# Substitutions in a minibinder against Deinococcus radiodurans L-asparaginase

The target was the probable L-asparaginase (ansA) from Deinococcus radiodurans.

Target sequence: MPASLPRLALIHTGGTIASRPSPDGRGLTPQTPPALPGLEGVQVSEHQPFNLPSPHVTPAHMQQLAHLIEQLAGGHDAVVVTHGTDTLEETAFFLHLCLPAGLPVVLTGSMRHAEEVSWDGPGNLLDAAQVALCPQTAGRGPLVVFGGDIFDARTVTKVHTSAVDAFGGYPGPIGRIDRTAAGPQVHYFARPEPRPTFRPVTLERRVEILYAYAGWQGEGYAGALERADGLVIAALGTGNLPPELLPLIAATDKPVVLATRTHAGPILPVYGYAGGGATLVEAGAIPASFLNAHKARLLLLVLLNLGASREDIRRVFTQGVF

Starting binder: SKVTIELRVDSPEEARKILWEILYLAMKYGAYVVFYIRNGKVTFTIEVNDPEEAERIAEEIKKLAEELGLKVEVEVREKE

Predicted structure:
Amino acid sequence: MPASLPRLALIHTGGTIASRPSPDGRGLTPQTPPALPGLEGVQVSEHQPFNLPSPHVTPAHMQQLAHLIEQLAGGHDAVVVTHGTDTLEETAFFLHLCLPAGLPVVLTGSMRHAEEVSWDGPGNLLDAAQVALCPQTAGRGPLVVFGGDIFDARTVTKVHTSAVDAFGGYPGPIGRIDRTAAGPQVHYFARPEPRPTFRPVTLERRVEILYAYAGWQGEGYAGALERADGLVIAALGTGNLPPELLPLIAATDKPVVLATRTHAGPILPVYGYAGGGATLVEAGAIPASFLNAHKARLLLLVLLNLGASREDIRRVFTQGVF
Amino acid sequence: SKVTIELRVDSPEEARKILWEILYLAMKYGAYVVFYIRNGKVTFTIEVNDPEEAERIAEEIKKLAEELGLKVEVEVREKE
Repeated sequence: MPASLPRLALIHTGGTIASRPSPDGRGLTPQTPPALPGLEGVQVSEHQPFNLPSPHVTPAHMQQLAHLIEQLAGGHDAVVVTHGTDTLEETAFFLHLCLPAGLPVVLTGSMRHAEEVSWDGPGNLLDAAQVALCPQTAGRGPLVVFGGDIFDARTVTKVHTSAVDAFGGYPGPIGRIDRTAAGPQVHYFARPEPRPTFRPVTLERRVEILYAYAGWQGEGYAGALERADGLVIAALGTGNLPPELLPLIAATDKPVVLATRTHAGPILPVYGYAGGGATLVEAGAIPASFLNAHKARLLLLVLLNLGASREDIRRVFTQGVF
Repeated sequence: SKVTIELRVDSPEEARKILWEILYLAMKYGAYVVFYIRNGKVTFTIEVNDPEEAERIAEEIKKLAEELGLKVEVEVREKE
């Protein structure tokens, strides 16, 4: 009997990779999904749960996508997701939290659209499919593939508004795909790590983000705390805030997670002055580890919807169990 | 009560002419689509849960193929 063909699920969600200039000149609009660039010998199923620019994507859409991927798992060897680039890293991280690691899931997009010279859509899509079908990809959880780089969903971020190589993050890619005369070559620089899978039923809890700046005295904190079940603060440097925040954080039993507005690096609660990170953590704030504010928000959102205690939330963030 | 529509097309070149229309139609009805190439022919399999929708989809595909001048086979099956 002939061997079965590899089975790839291609899920389109929108973005520049699925956009064209509108006929009326109003800019880019979602149109049709891109074609897979001629991957012979692969059985492809195609799905479009939604067709949105990434700024319109919500955690509810991310959960819908996670459910679709779980439904497809029994009939497929790998999944590729096309997604707009502005929130791609948030969808990737949500899937990392909520899907088991066994089925390869690779997300990609493009910075240019189909009518541009040097359109990056076909290359990114082919790379994503080839990475997703590579045996070494199994067990790594969701990945982002962009410009030949392979990124971990926990650390990848869009670092440039318009450059074709717009994705980076600290500490950087975890692998590469290169094309050779012998075909595509996929190399990973690290082993996969075990991690839990979180399975919230609903996403009804609210998490808001506040941004610290020079001279901030806590404007907006009380209102945000009243509306939300937990907060993330994009704090200064290693996790420091103006002194006015210290008594405010001490006064609540709702989780307040400290991320940094700095581009990279973990929260290091070492400063002892009023509002220094050590004093904030002593007052009950939760360091976000290395997560940026919007990924910390997603993790906190998921944990709150699972009914996690404040102590469980602290343990997950500080022990890096994600 | 899954109903399957099979669309068979004689070549990948002809399949590409109708591919996006099939995907767009599937999005309209929330249908699950698979395609594969074997022996130079392309098969699309479209699954829906409603036999009346399956018949409507099959009719739209036949009309579309006719408009595009494509030689296609369309078959509707109920899963037993």

All structures and binding changes here were computed by a predictive model, and none was measured.

## Tyr32→Glu/Val34→Thr/Thr45→Tyr

These substitutions left the binder neither tighter nor looser in the prediction. They made the second strand more polar and added an aromatic ring to the third, but neither this candidate nor the start docked convincingly. The start remained the baseline.

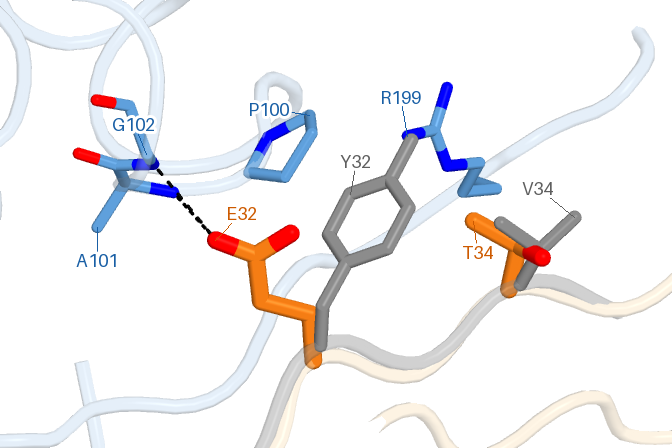
Tyr32→Glu/Val34→Thr near target Pro100, Ala101 and Arg199, with the old binder overlaid on the new pose, old side chains gray, new ones orange and target residues blue. Only one of the repeated predictions is pictured each time, with dashes for its possible hydrogen bonds; the text goes by what most predictions agree on, which may be fewer bonds.

## Val33→Thr/Tyr36→Leu/Ile37→Tyr/Arg38→Phe

This candidate was predicted to be as poor a hit as the baseline. Reworking the second strand still gave no reliable placement, leaving no contacts to interpret, and the substitutions were dropped.

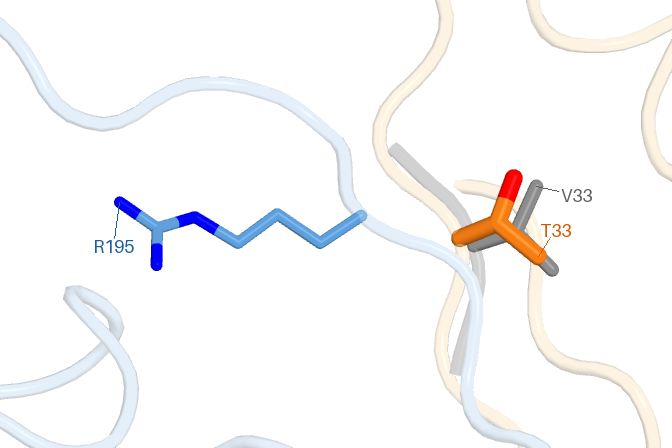
Val33→Thr near target Arg195, with the old binder overlaid on the new pose.

## Tyr32→Glu/Val34→Glu/Tyr36→Trp

Predicted affinity was neither gained nor lost with this set. Two carboxylates and a larger ring on the second strand did not settle the binder on any site, so the baseline stood.

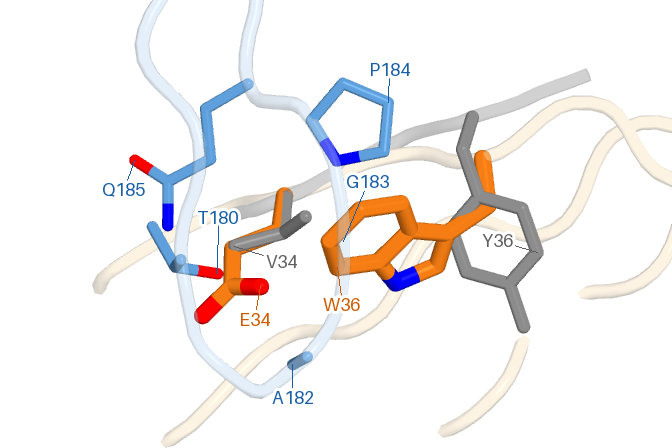
Overlay of Val34→Glu/Tyr36→Trp near target Thr180, Pro184 and Gln185.

## Leu23→Ile/Tyr24→Phe/Met27→Tyr/Tyr32→Glu/Val34→Glu

The outcome for modelled engagement was a large improvement. The binder now had a defined position. On its first helix, Ile23 rested against target Pro196, while Phe24 met target Arg315, Val316 and Val321. Binder Tyr27 also touched Val321 and hydrogen-bonded to the backbone of target Gln319. On the binder's second strand, Glu32 lay against target Pro194, and Glu34 formed a salt bridge with target Arg199.

Both glutamates had appeared in the previous candidate without benefit, which suggested that the helix changes mattered, perhaps by fitting the nonpolar proline and valine surface. No substitution was tested alone, and all five entered the new baseline.

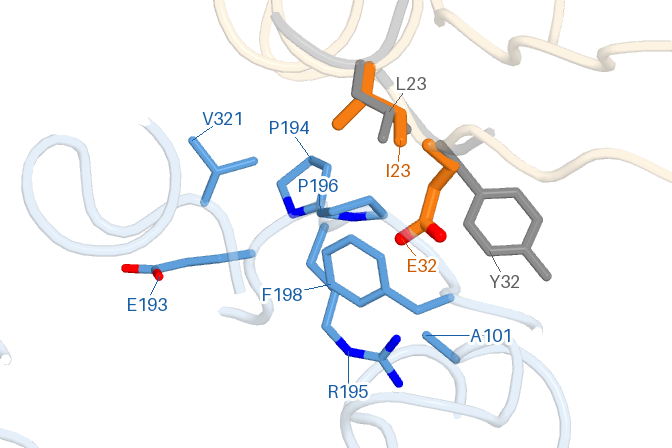
Overlay of Leu23→Ile/Tyr32→Glu near target Pro194, Pro196 and Phe198.

## Ile23→Phe/Phe35→Val

This pair made a far looser binder in the prediction. In the baseline, Ile23 sat against target Pro196, and Phe35 on the second strand grazed target Thr197, Arg199 and Leu306. The candidate had no dependable placement. A ring at position 23 may have crowded the interface, though shrinking residue 35 could also have contributed. Neither was kept.

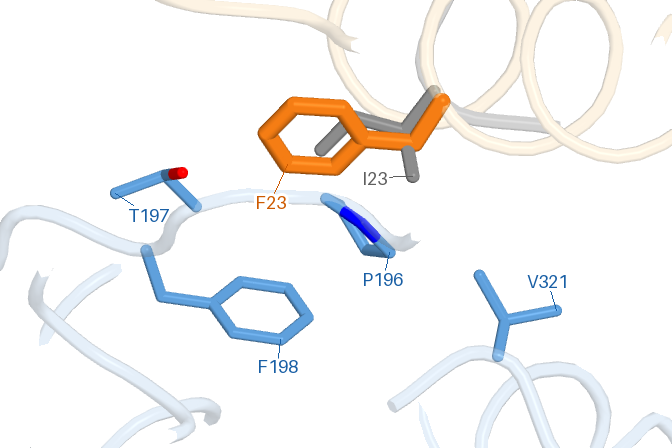
Ile23→Phe beside target Pro196, Phe198 and Val321.

## Ile23→Leu/Phe24→Tyr/Tyr27→Trp

The binder with these substitutions was a much weaker predicted hit, and the baseline was retained. The helix had contacted target Pro196 and the stretch from Arg315 to Val321, but now the binder could not be placed with confidence. Two changes restored starting residues. Leucine's different branching or tyrosine's hydroxyl may have suited the nonpolar patch poorly, but their effects could not be separated from that of Trp27.

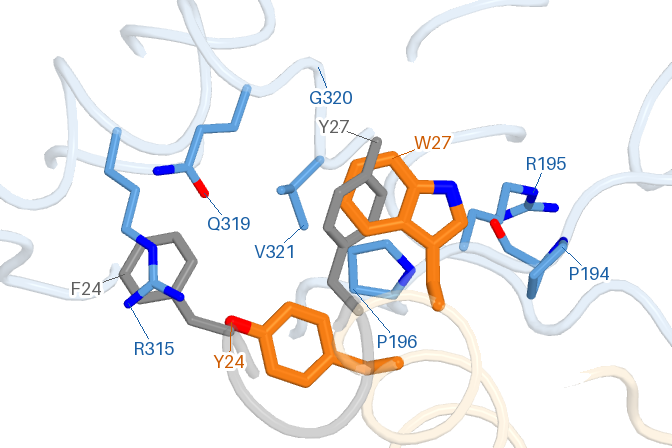
Phe24→Tyr/Tyr27→Trp near target Pro196, Arg315, Gln319 and Val321.

## Ile23→Tyr/Phe24→Leu/Tyr27→Trp

Much predicted affinity was lost with this combination. The same helix contacts gave way to an uncertain docking, and the candidate was discarded. As with Phe23, an aromatic residue may have been too bulky beside target Pro196, while binder Leu24 offered less surface for covering target Val316 and Val321.

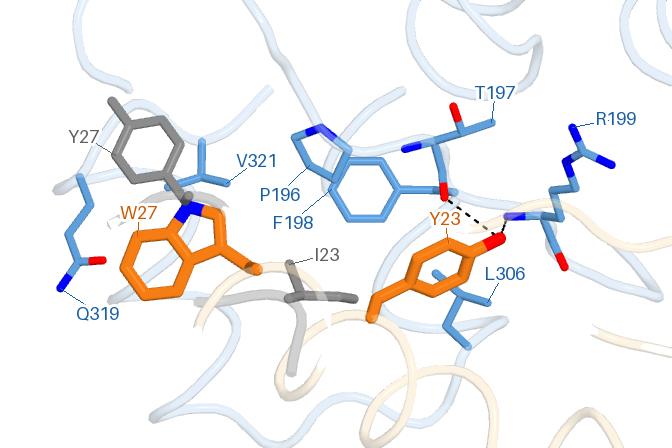
Ile23→Tyr/Tyr27→Trp near target Pro196, Phe198 and Val321.

## Glu6→Thr/Tyr27→Trp/Thr45→Trp

The result for computed engagement was an improvement. Binder Trp27 gave up the tyrosine's hydrogen bond to target Gln319, kept the contact with Val321, and spread across target Arg195, Pro196 and Gly320. Binder positions 6 and 45, on the first and third strands, had no persistent contact before or after.

The broad indole ring was therefore the likeliest contributor, although it was not isolated. Its presence here also pointed to positions 23 and 24 as the trouble in the preceding two candidates. All three substitutions joined the baseline.

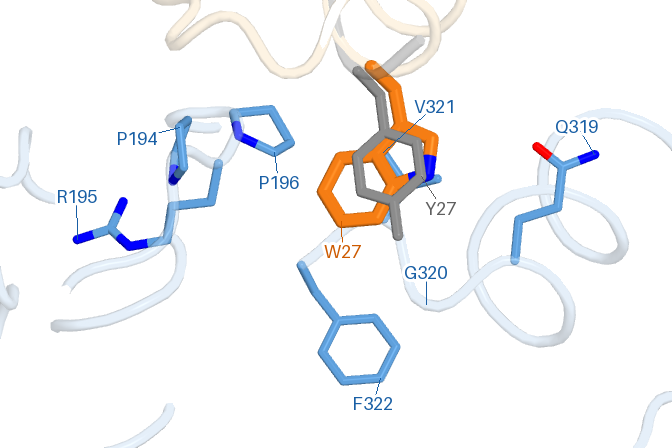
Tyr27→Trp near target Arg195, Pro196, Gly320 and Val321.

## Glu47→Arg

This substitution left predicted binding about as tight as the baseline's. Neither side chain at this third-strand position engaged the target consistently, which probably explained why reversing the charge mattered little. Binder Trp27 lost its contact with target Pro196 at no evident cost. Glu47 stayed.

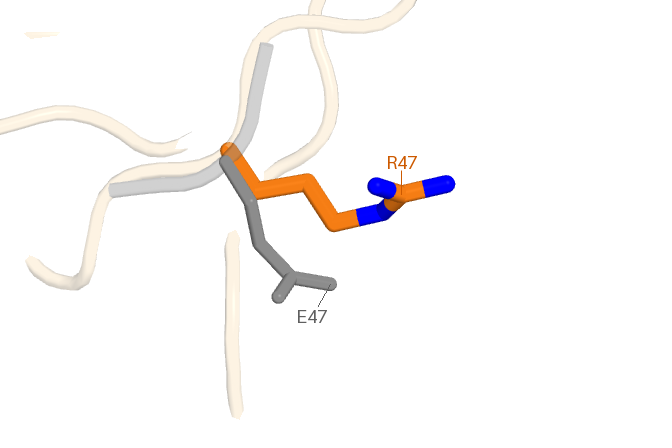
Glu47→Arg, with no target residue near enough to show.

## Leu7→Phe/Glu47→Arg/Asn49→Trp

This candidate was predicted to be a far weaker hit and was not kept. None of the replaced residues, in the first strand, third strand and a loop, had made lasting target contact, yet the binder lost its defined position. The contacts did not explain this. Since Arg47 alone had been tolerated, the added rings may have disturbed the binder's own fold.

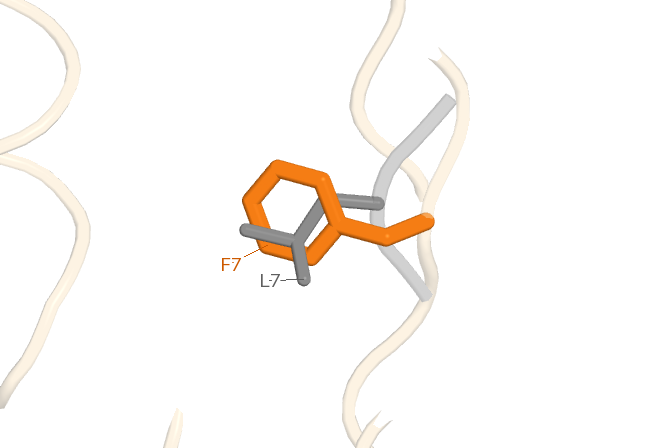
Overlay of Leu7→Phe, with no target residue close enough to draw.

## Leu7→Phe/Thr43→Val/Glu47→Tyr

With these substitutions, computed affinity was essentially neither gained nor lost, and the baseline held. All three strand positions remained without stable target contacts. Phe7 was tolerated here, making Trp49, or that particular combination, the stronger suspect in the previous loss.

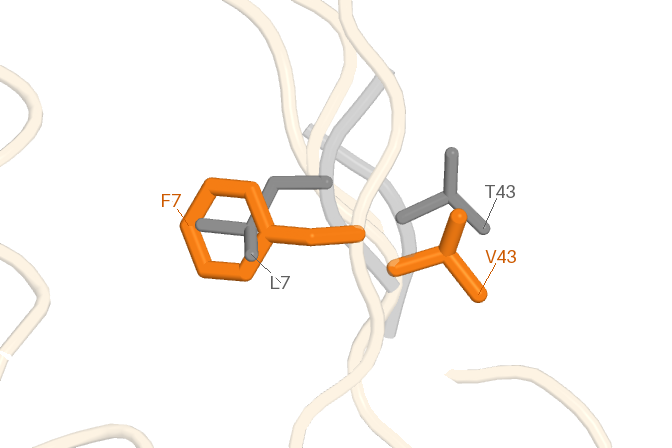
Leu7→Phe/Thr43→Val, with no target residue in range.

## Gly30→Asn/Glu34→Gln

The effect on predicted engagement was an improvement. In the loop after the binder's first helix, Gly30 had only brushed target Pro194, whereas Asn30 supplied a side chain that lay against it. On the second strand, Gln34 replaced the salt bridge to target Arg199 with a hydrogen bond, so a negative charge appeared unnecessary there. Either change could have produced the gain, and both were carried forward.

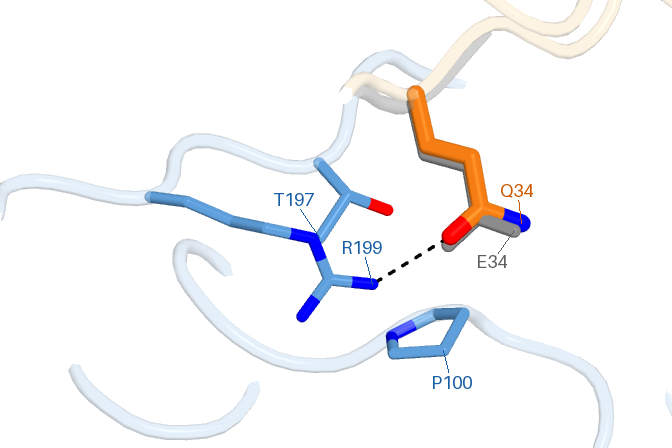
Glu34→Gln near target Pro100, Thr197 and Arg199.

## Ala31→Phe/Val33→Gln

These substitutions made the modelled binder much looser and were rejected. Loop residue Ala31 had only skimmed target Pro194, but binder Val33 had sat against target Pro196 and shared a backbone-to-backbone hydrogen bond with target Thr197. No reliable docking survived. Replacing a compact, strand-favoring valine with flexible, polar glutamine may have upset that pairing, or Phe31 may have lacked room.

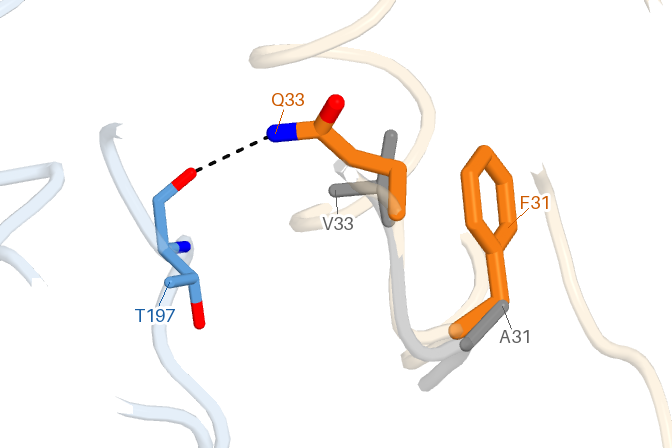
Overlay of Ala31→Phe/Val33→Gln near target Thr197.

## Phe35→Asp

The binder with Asp35 was predicted to be a comparable hit to the baseline. The backbone hydrogen bond to target Arg199 persisted, while the ring's contacts with target Arg199 and Leu306 disappeared. Binder Arg16 may have compensated, since it now leaned on Leu306 and hydrogen-bonded to the backbones of target Asn305 and Leu306. This tolerance also made Phe23 the likelier problem in Ile23→Phe/Phe35→Val. The baseline kept Phe35.

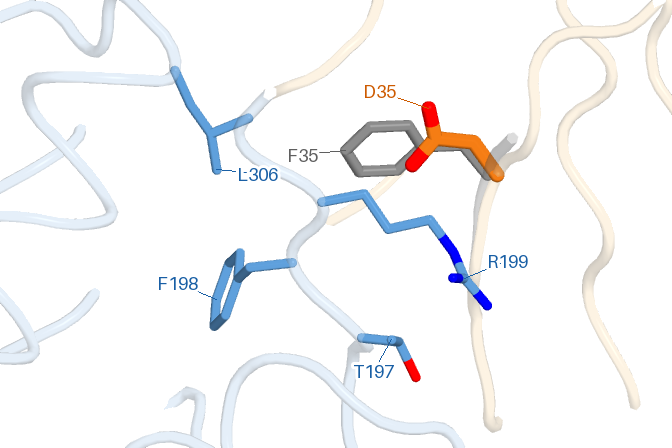
Phe35→Asp near target Phe198, Arg199 and Leu306.

## The final design and what the target favors

The best design was the baseline established by Gly30→Asn/Glu34→Gln. It was predicted to bind far better than the start, with moderate confidence in its interface, and carried Glu6→Thr/Leu23→Ile/Tyr24→Phe/Met27→Trp/Gly30→Asn/Tyr32→Glu/Val34→Gln/Thr45→Trp.

Final binder: SKVTITLRVDSPEEARKILWEIIFLAWKYNAEVQFYIRNGKVTFWIEVNDPEEAERIAEEIKKLAEELGLKVEVEVREKE

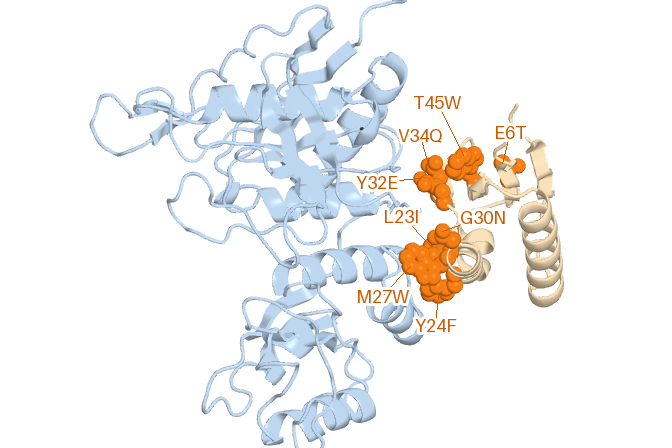
The final complex, with the target pale blue, the binder pale orange and side chains that differ from the start as orange spheres.

The predictions favored a hydrophobic helix face on the binder. Trp20, present from the start, covered target Phe198, Leu303, Leu306, Ala308 and Asp312. A compact, branched Ile23 fitted against target Pro196 and Phe198. Phe24 met target Asp312, Arg315, Val316 and Val321, and the broad Trp27 spanned target Pro196, Gly320 and Val321.

Beside that helix, they favored a loop and strand following the target from Pro194 to Arg199. On the binder, this meant a small amide at 30, valine at 33 with its backbone paired to target Thr197, and a hydrogen-bonding partner for target Arg199 at 34. Position 35 kept its backbone bond with either phenylalanine or aspartate.

The predictions disfavored candidates with aromatics at binder positions 23, 31 or 49, tyrosine or leucine at 24, or glutamine at 33, although each of these warnings came from substitutions made in combination.